# A nanobody against a Brevundimonas PqqD family protein

Target, the Brevundimonas PqqD family protein: MGHQRFQDEDQIVAARGLLTTRVDGEVMAMSIDRGACYGLDPIGSRIWELLETPITVGDLVARLTREYEVDAAVCRTDVCALLSSMESEGMILRV

Starting nanobody, numbered sequentially along its chain: QVQLVESGGGLVQAGGSLRLSCAASGFTGIILEDGWYRQAPGKQRELVAAITRDGEIKYADFVEGRFTISRGNAKNTVYLQMNSLSVEDTAVYYCATLDRTTPYLNAEYWGQGTQVTVSS

Co-folded model of the target and the binder:
Amino acid sequence: MGHQRFQDEDQIVAARGLLTTRVDGEVMAMSIDRGACYGLDPIGSRIWELLETPITVGDLVARLTREYEVDAAVCRTDVCALLSSMESEGMILRV
Amino acid sequence: QVQLVESGGGLVQAGGSLRLSCAASGFTGIILEDGWYRQAPGKQRELVAAITRDGEIKYADFVEGRFTISRGNAKNTVYLQMNSLSVEDTAVYYCATLDRTTPYLNAEYWGQGTQVTVSS
Repeated sequence: MGHQRFQDEDQIVAARGLLTTRVDGEVMAMSIDRGACYGLDPIGSRIWELLETPITVGDLVARLTREYEVDAAVCRTDVCALLSSMESEGMILRV
Repeated sequence: QVQLVESGGGLVQAGGSLRLSCAASGFTGIILEDGWYRQAPGKQRELVAAITRDGEIKYADFVEGRFTISRGNAKNTVYLQMNSLSVEDTAVYYCATLDRTTPYLNAEYWGQGTQVTVSS
């Protein structure tokens, strides 16, 4: 039943230690340790901005659903896919 | 953790051949966009060859039919067969894998590189 990687009450925040910059409002990040570079599109960059301070998964999804006027279930699916990838890359931490 | 490791570099005489390999670990076996890049001293990193997720292949103009990119049967290895090498091919060769399947995030993974030195 609770096999989802992220529950609404999980609190998450962007990890420190990535080299980040913004180009035309879009975030680019580099991890020297992992040999990886990450580019976030405008929606991903907004999510990254919201993750600069701790936020629950539920609150994150609620803000994005409102801001972009999208179906909440679809938003949650896409957001959680992004969060799973970010966690695997060490880009976010659970608090 | 995704890791890419290049091998097969070394010293070779002009006109010779080398086969570079890129081994990937930490992947789930998903086919991604793969490529070989090179960087000579004092120059910017440049594309050598790429193979898309769908298997389309692209080569830089300077390759001139001398190199071949391919994937291994297990989909965790990418090769670059380099023939008719010249001094101008001397560089560090990097493999890269690109993941554009995650919503809102593009990820690029790079190896540490393998040196290719072509002597005249």

All structures and binding outcomes described here were computed rather than measured.

## The CDR3 loop beside the target helices

Round 1 tried p.Tyr104Ile/p.Asn106Tyr. Binder Tyr104 lay against target Asp41, Ile43, Gly44, Ile47 and Leu82 and hydrogen-bonded to Asp78; binder Asn106 paired backbones with target Gly39. With these substitutions, predicted binding went down. The backbone bonds survived, but Ile104 reached only target Asp41 and Leu82, and binder Thr102 lost its contacts, suggesting that sparser packing contributed.

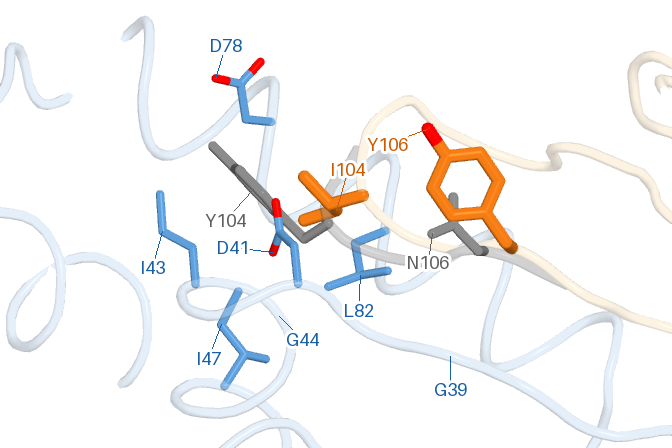
Substitutions p.Tyr104Ile/p.Asn106Tyr (old side chains gray, new orange) with target Gly39, Asp41, Asp78 and Leu82 (blue). In every panel, a dashed line is a polar contact in that particular model; the discussion ignores those that don't recur across predictions.

Round 2 introduced p.Leu105Asn/p.Asn106Thr/p.Tyr109Phe. Binder Leu105 touched target Tyr38, Leu40 and Leu82, while Tyr109 touched target Ala36 and hydrogen-bonded to Glu89. The variant's modelled interaction lost much strength against the starting design. No reliable pose emerged; a polar amide in a hydrophobic patch and the missing tyrosine hydroxyl were both plausible causes.

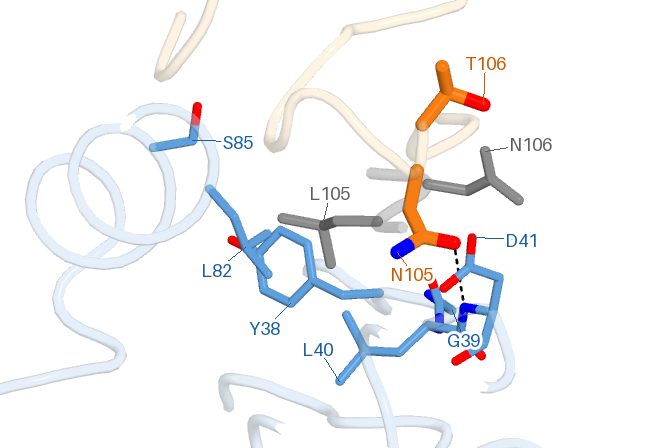
Substitutions p.Leu105Asn/p.Asn106Thr with target Tyr38, Gly39, Leu40 and Leu82.

Round 3 made p.Thr102His/p.Tyr104His, replacing the helix-facing tyrosine and a threonine that touched target Leu82 and hydrogen-bonded to Ser85. Compared with the starting design, this binder gained predicted affinity and became the best design so far. His102 packed against target Ala81 and Leu82 and bonded to the backbone of Asp78 and Leu82. His104 added a hydrogen bond to target Asp41, binder Thr101 bonded to target Ser85, and Leu105 reached target Met91. Histidine's ability to both pack and hydrogen-bond probably suited this partly polar surface, although neither substitution was tested alone.

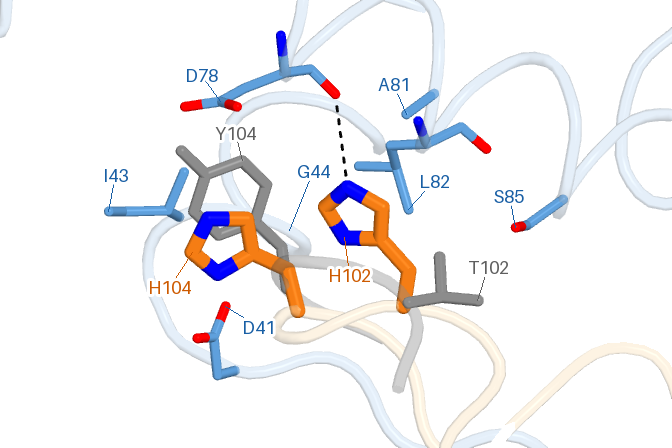
Substitutions p.Thr102His/p.Tyr104His with target Asp41, Asp78, Ala81 and Leu82.

## The strand edge and its flanks

Round 4 tried p.Thr28Asp/p.Arg100Glu/p.Glu108Leu. Binder Thr28 and Arg100 had no stable target contacts, and Glu108 paired backbones with target Cys37. The best design so far remained the better predicted binder. The pairing persisted and binder Trp110 gained packing, so the contacts did not explain the decline.

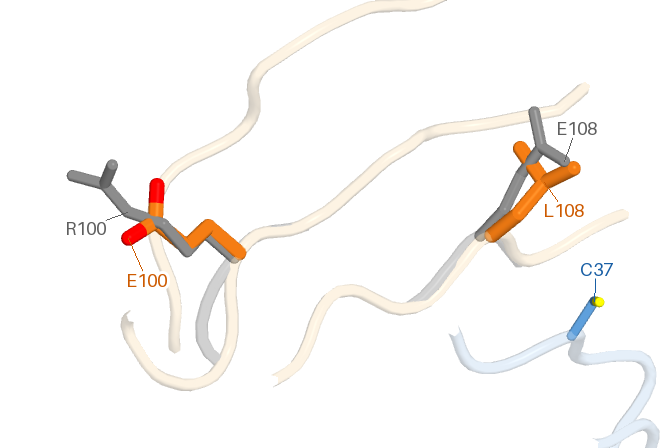
Substitutions p.Arg100Glu/p.Glu108Leu with target Cys37.

Round 5 applied p.His102Lys/p.Asn106Thr/p.Tyr109Glu to residues bonded, respectively, to the target's Asp78–Leu82 stretch, Gly39 and Glu89. Predicted binding deteriorated sharply, and the binder could not be placed with confidence. Glu109 may have repelled target Glu89, and lysine may have replaced the histidine ring poorly.

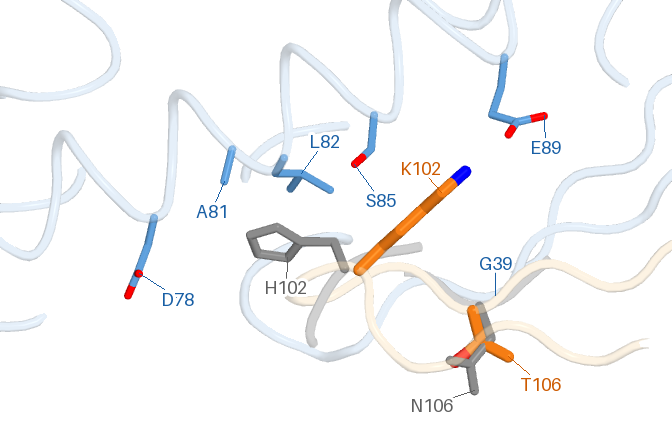
Substitutions p.His102Lys/p.Asn106Thr with target Gly39, Asp78 and Leu82.

Round 6 made p.Thr101Tyr/p.His104Phe/p.Glu108Ile, where the old residues bonded to target Ser85, Asp41 and Cys37, respectively. With these changes, computed binding fell steeply. No dependable structure resulted, but phenylalanine's inability to hydrogen-bond through its side chain offered one possible reason.

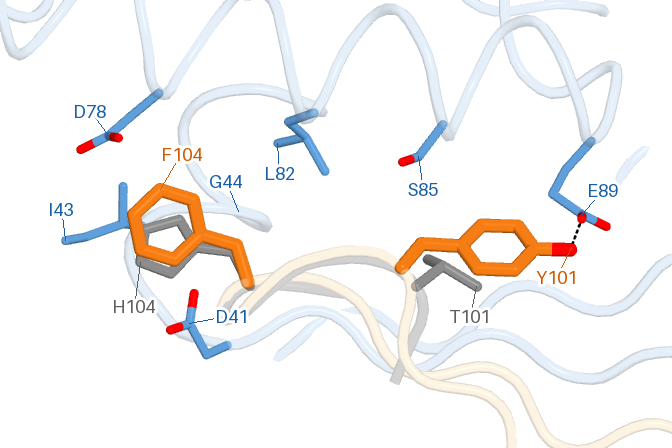
Substitutions p.Thr101Tyr/p.His104Phe with target Asp41, Ile43 and Ser85.

Round 7 introduced p.Asn106Thr/p.Ala107Gly opposite the target strand, where the asparagine paired with Gly39 and the alanine rested on Tyr38. The modelled interaction lost strength against the best design so far. Thr106 kept the backbone bond, but Gly107 only grazed target Cys37 and Tyr38. Removing the methyl group probably cost packing and loosened the loop.

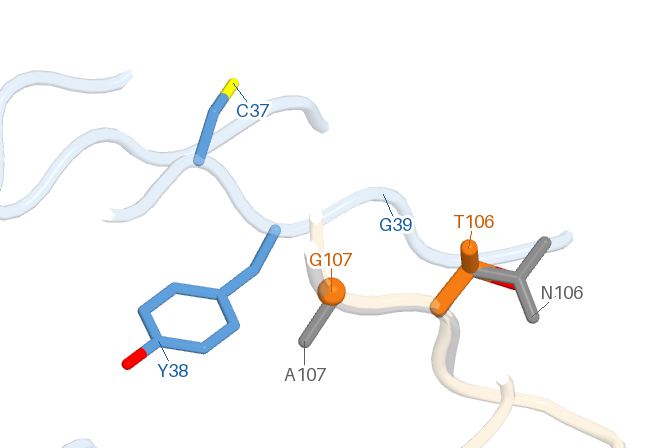
Substitutions p.Asn106Thr/p.Ala107Gly with target Cys37, Tyr38 and Gly39.

Round 8 tried p.His102Leu/p.His104Ile, replacing the histidines bonded to target Asp78, Leu82 and Asp41. Compared with the best design so far, this binder showed a large loss of predicted affinity. Its pose was uncertain, but the result suggested that aliphatic side chains could not stand in for the polar rings.

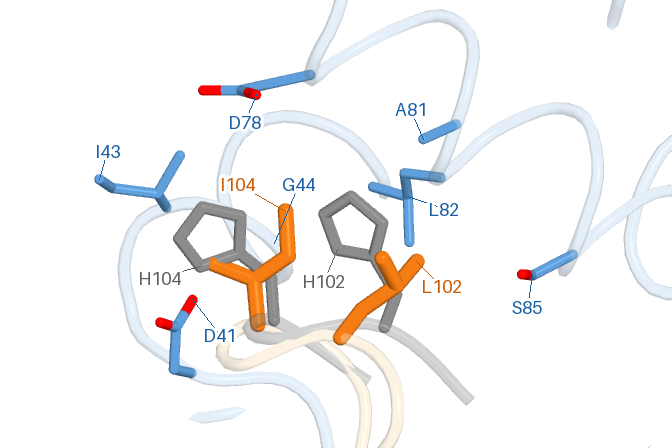
Substitutions p.His102Leu/p.His104Ile with target Asp41, Asp78 and Leu82.

Round 9 made p.Ala107Met/p.Tyr109Arg. The alanine had touched target Tyr38, and the tyrosine target Ala36 and Glu89. The best design so far stayed ahead in predicted binding. Met107 reached target Glu89 and Arg109 formed a salt bridge with it, but packing on target Ala36 disappeared, as did that of binder Leu105 on target Tyr38. The charge pair apparently did not repay those losses.

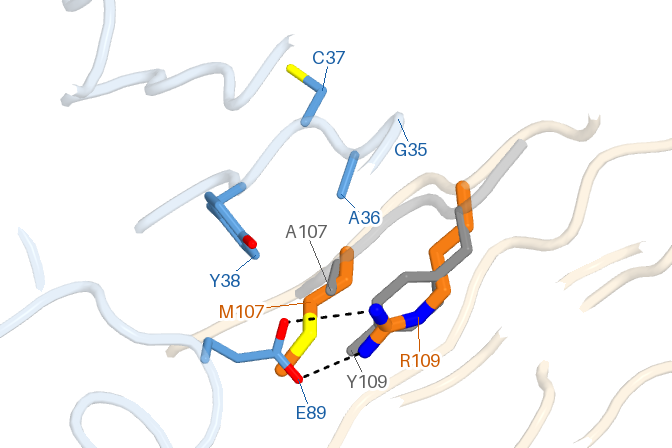
Substitutions p.Ala107Met/p.Tyr109Arg with target Ala36, Tyr38 and Glu89.

Round 10 applied p.Thr101Leu/p.Asn106Thr/p.Glu108Leu to residues whose backbones bonded to target Ser85, Gly39 and Cys37. Predicted binding improved greatly, making this the best design so far. Those bonds remained and Leu101 now lay against target Glu89, although His102 lost its bond to the target Leu82 backbone. The added packing, threonine's preference for strands and the removal of a negative charge may all have helped. Thr106 and Leu108 had each appeared in less favored combinations, and no single substitution could be credited.

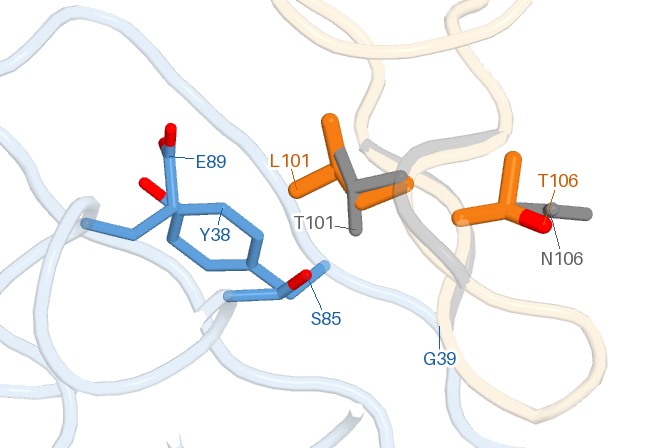
Substitutions p.Thr101Leu/p.Asn106Thr with target Gly39, Ser85 and Glu89.

## The hydrophobic patch and its rim

Round 11 tried p.His104Ile/p.Leu105Ile. Binder His104 engaged target Asp41 and Ile43, while Leu105 sat among target Tyr38, Leu40, Leu82 and Met91. With both isoleucines, predicted binding dropped markedly. Ile104 packed more widely but lacked the side-chain bond to target Asp41, and Ile105 traded target Leu40 and Met91 for Met86. Hydrogen bonding and shape seemed to matter more than hydrophobicity alone.

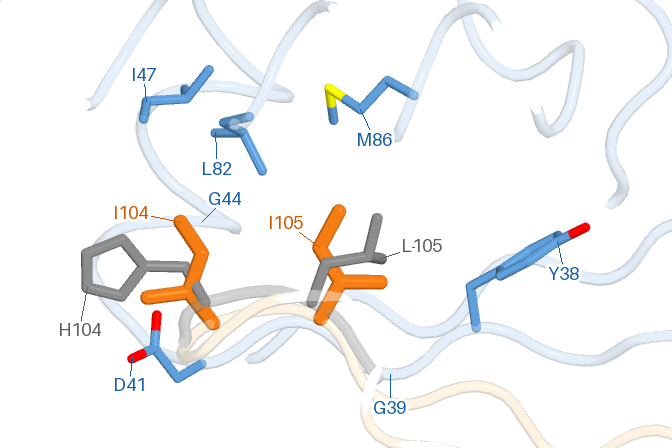
Substitutions p.His104Ile/p.Leu105Ile with target Tyr38, Asp41, Leu82 and Met86.

Round 12 introduced p.Leu101Trp/p.Ala107Phe/p.Tyr109Arg at positions that together touched target Ala36, Tyr38, Ser85 and Glu89. The modelled interaction was far weaker than that of the best design so far. No trustworthy pose was found, perhaps because the larger rings crowded the interface.

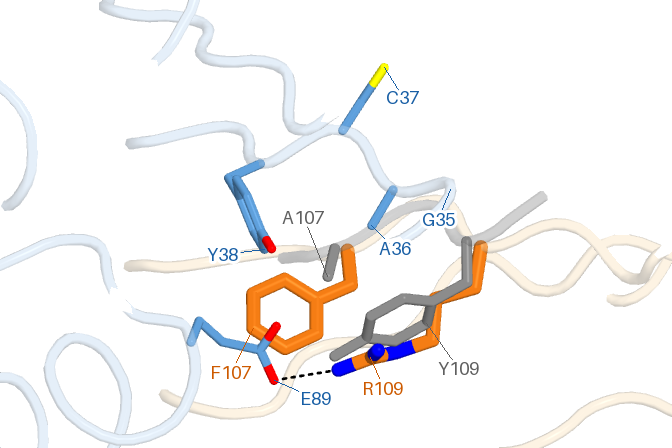
Substitutions p.Ala107Phe/p.Tyr109Arg with target Ala36, Tyr38 and Glu89.

Round 13 made p.His102Trp/p.Thr106Val. The histidine had hydrogen-bonded to target Asp78, and the threonine had paired with target Gly39. This binder showed a large loss of computed affinity. Val106 kept the pairing, and Trp102 still touched target Ala81 and Leu82. The likelier cost was the loss of the bonds to target Asp78 and of binder Leu101's bond to target Ser85.

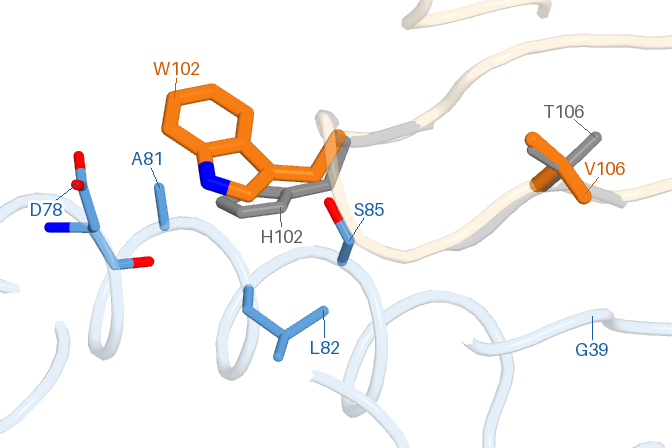
Substitutions p.His102Trp/p.Thr106Val with target Gly39, Asp78, Ala81 and Leu82.

Round 14 applied p.Leu101Phe/p.Ala107Ser/p.Leu108Ile. Binder Leu101 had contacted target Ser85 and Glu89, and the other two target Tyr38 and Cys37. The best design so far remained much the better predicted binder. Phe101 lost the backbone bond to target Ser85, but the other contacts persisted, leaving the size of the decline only partly explained.

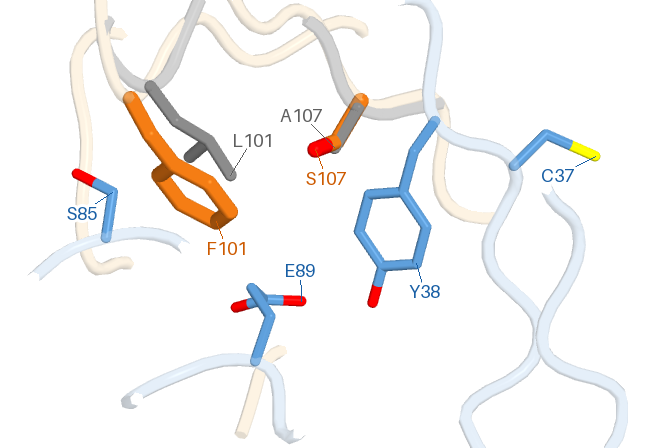
Substitutions p.Leu101Phe/p.Ala107Ser with target Tyr38, Ser85 and Glu89.

Round 15 tried p.His104Asn/p.Leu105Thr/p.Ala107Met, altering contacts with target Asp41 and the hydrophobic patch around target Tyr38. Relative to the best design so far, predicted binding deteriorated severely. The binding mode was unresolved; the smaller, more polar Thr105 may have left the patch poorly filled.

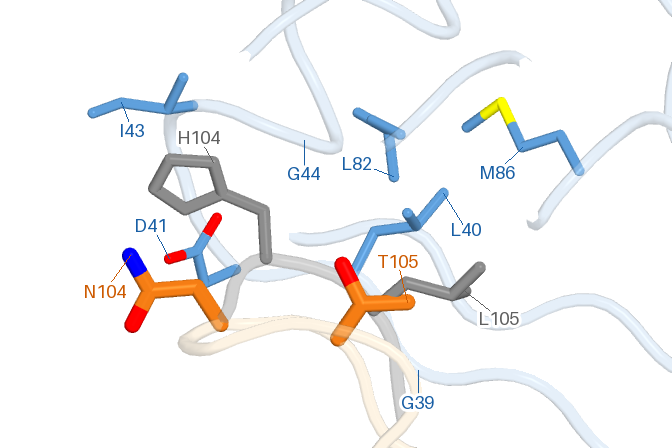
Substitutions p.His104Asn/p.Leu105Thr, laid onto the earlier design's pose, with target Leu40, Asp41 and Leu82.

Round 16 introduced p.Leu105Phe/p.Leu108Phe/p.Tyr109His, replacing residues that met the target's hydrophobic patch, Cys37, and Ala36 and Glu89, respectively. With these substitutions, predicted binding went down. Phe105 additionally reached target Ser85, Met86 and Glu89, and Phe108 kept the backbone pairing. His109 still bonded to target Glu89 but no longer packed against it. That loss, or crowding at binder position 105, may have outweighed the added contacts.

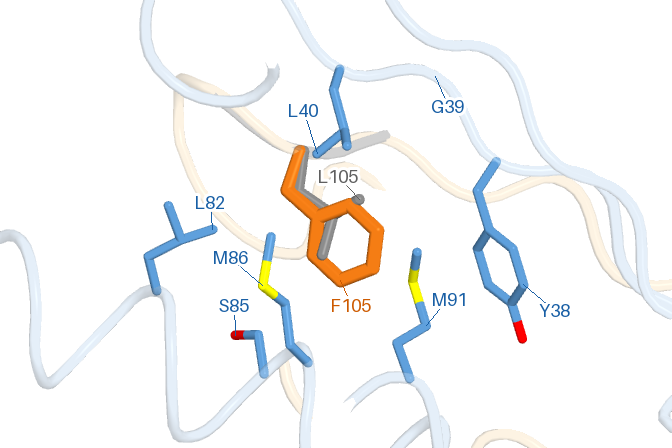
Substitution p.Leu105Phe with target Tyr38, Leu40, Leu82, Met86 and Met91.

## The whole interface

The best design overall came from round 10. It carried p.Thr101Leu/p.Thr102His/p.Tyr104His/p.Asn106Thr/p.Glu108Leu, had a confidently modelled interface, and was predicted to bind far better than the starting nanobody.

Final sequence: QVQLVESGGGLVQAGGSLRLSCAASGFTGIILEDGWYRQAPGKQRELVAAITRDGEIKYADFVEGRFTISRGNAKNTVYLQMNSLSVEDTAVYYCATLDRLHPHLTALYWGQGTQVTVSS

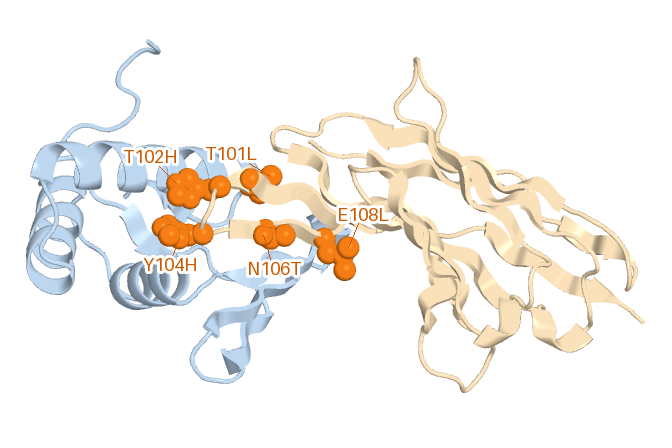
The final complex, with the target pale blue, the binder pale orange and side chains differing from the start as orange spheres.

The predictions favored a binder whose residues 104, 106, 108 and 110 paired backbones with target Asp41, Gly39, Cys37 and Gly35. Between these, they favored Leu105 in the hydrophobic patch, a small Ala107 over target Tyr38, and Tyr109 against target Ala36 and Glu89. Binder positions 102 and 104 did best with compact, hydrogen-bonding histidines facing target Asp78 and Asp41, while Leu101, Thr106 and Leu108 were favored as a set.

The predictions disfavored combinations that replaced either histidine or Tyr109, put an aromatic ring at 101, made 105 polar, β-branched or bulkier, or shrank or enlarged Ala107. Because every round combined substitutions, these preferences at individual positions remained inferences.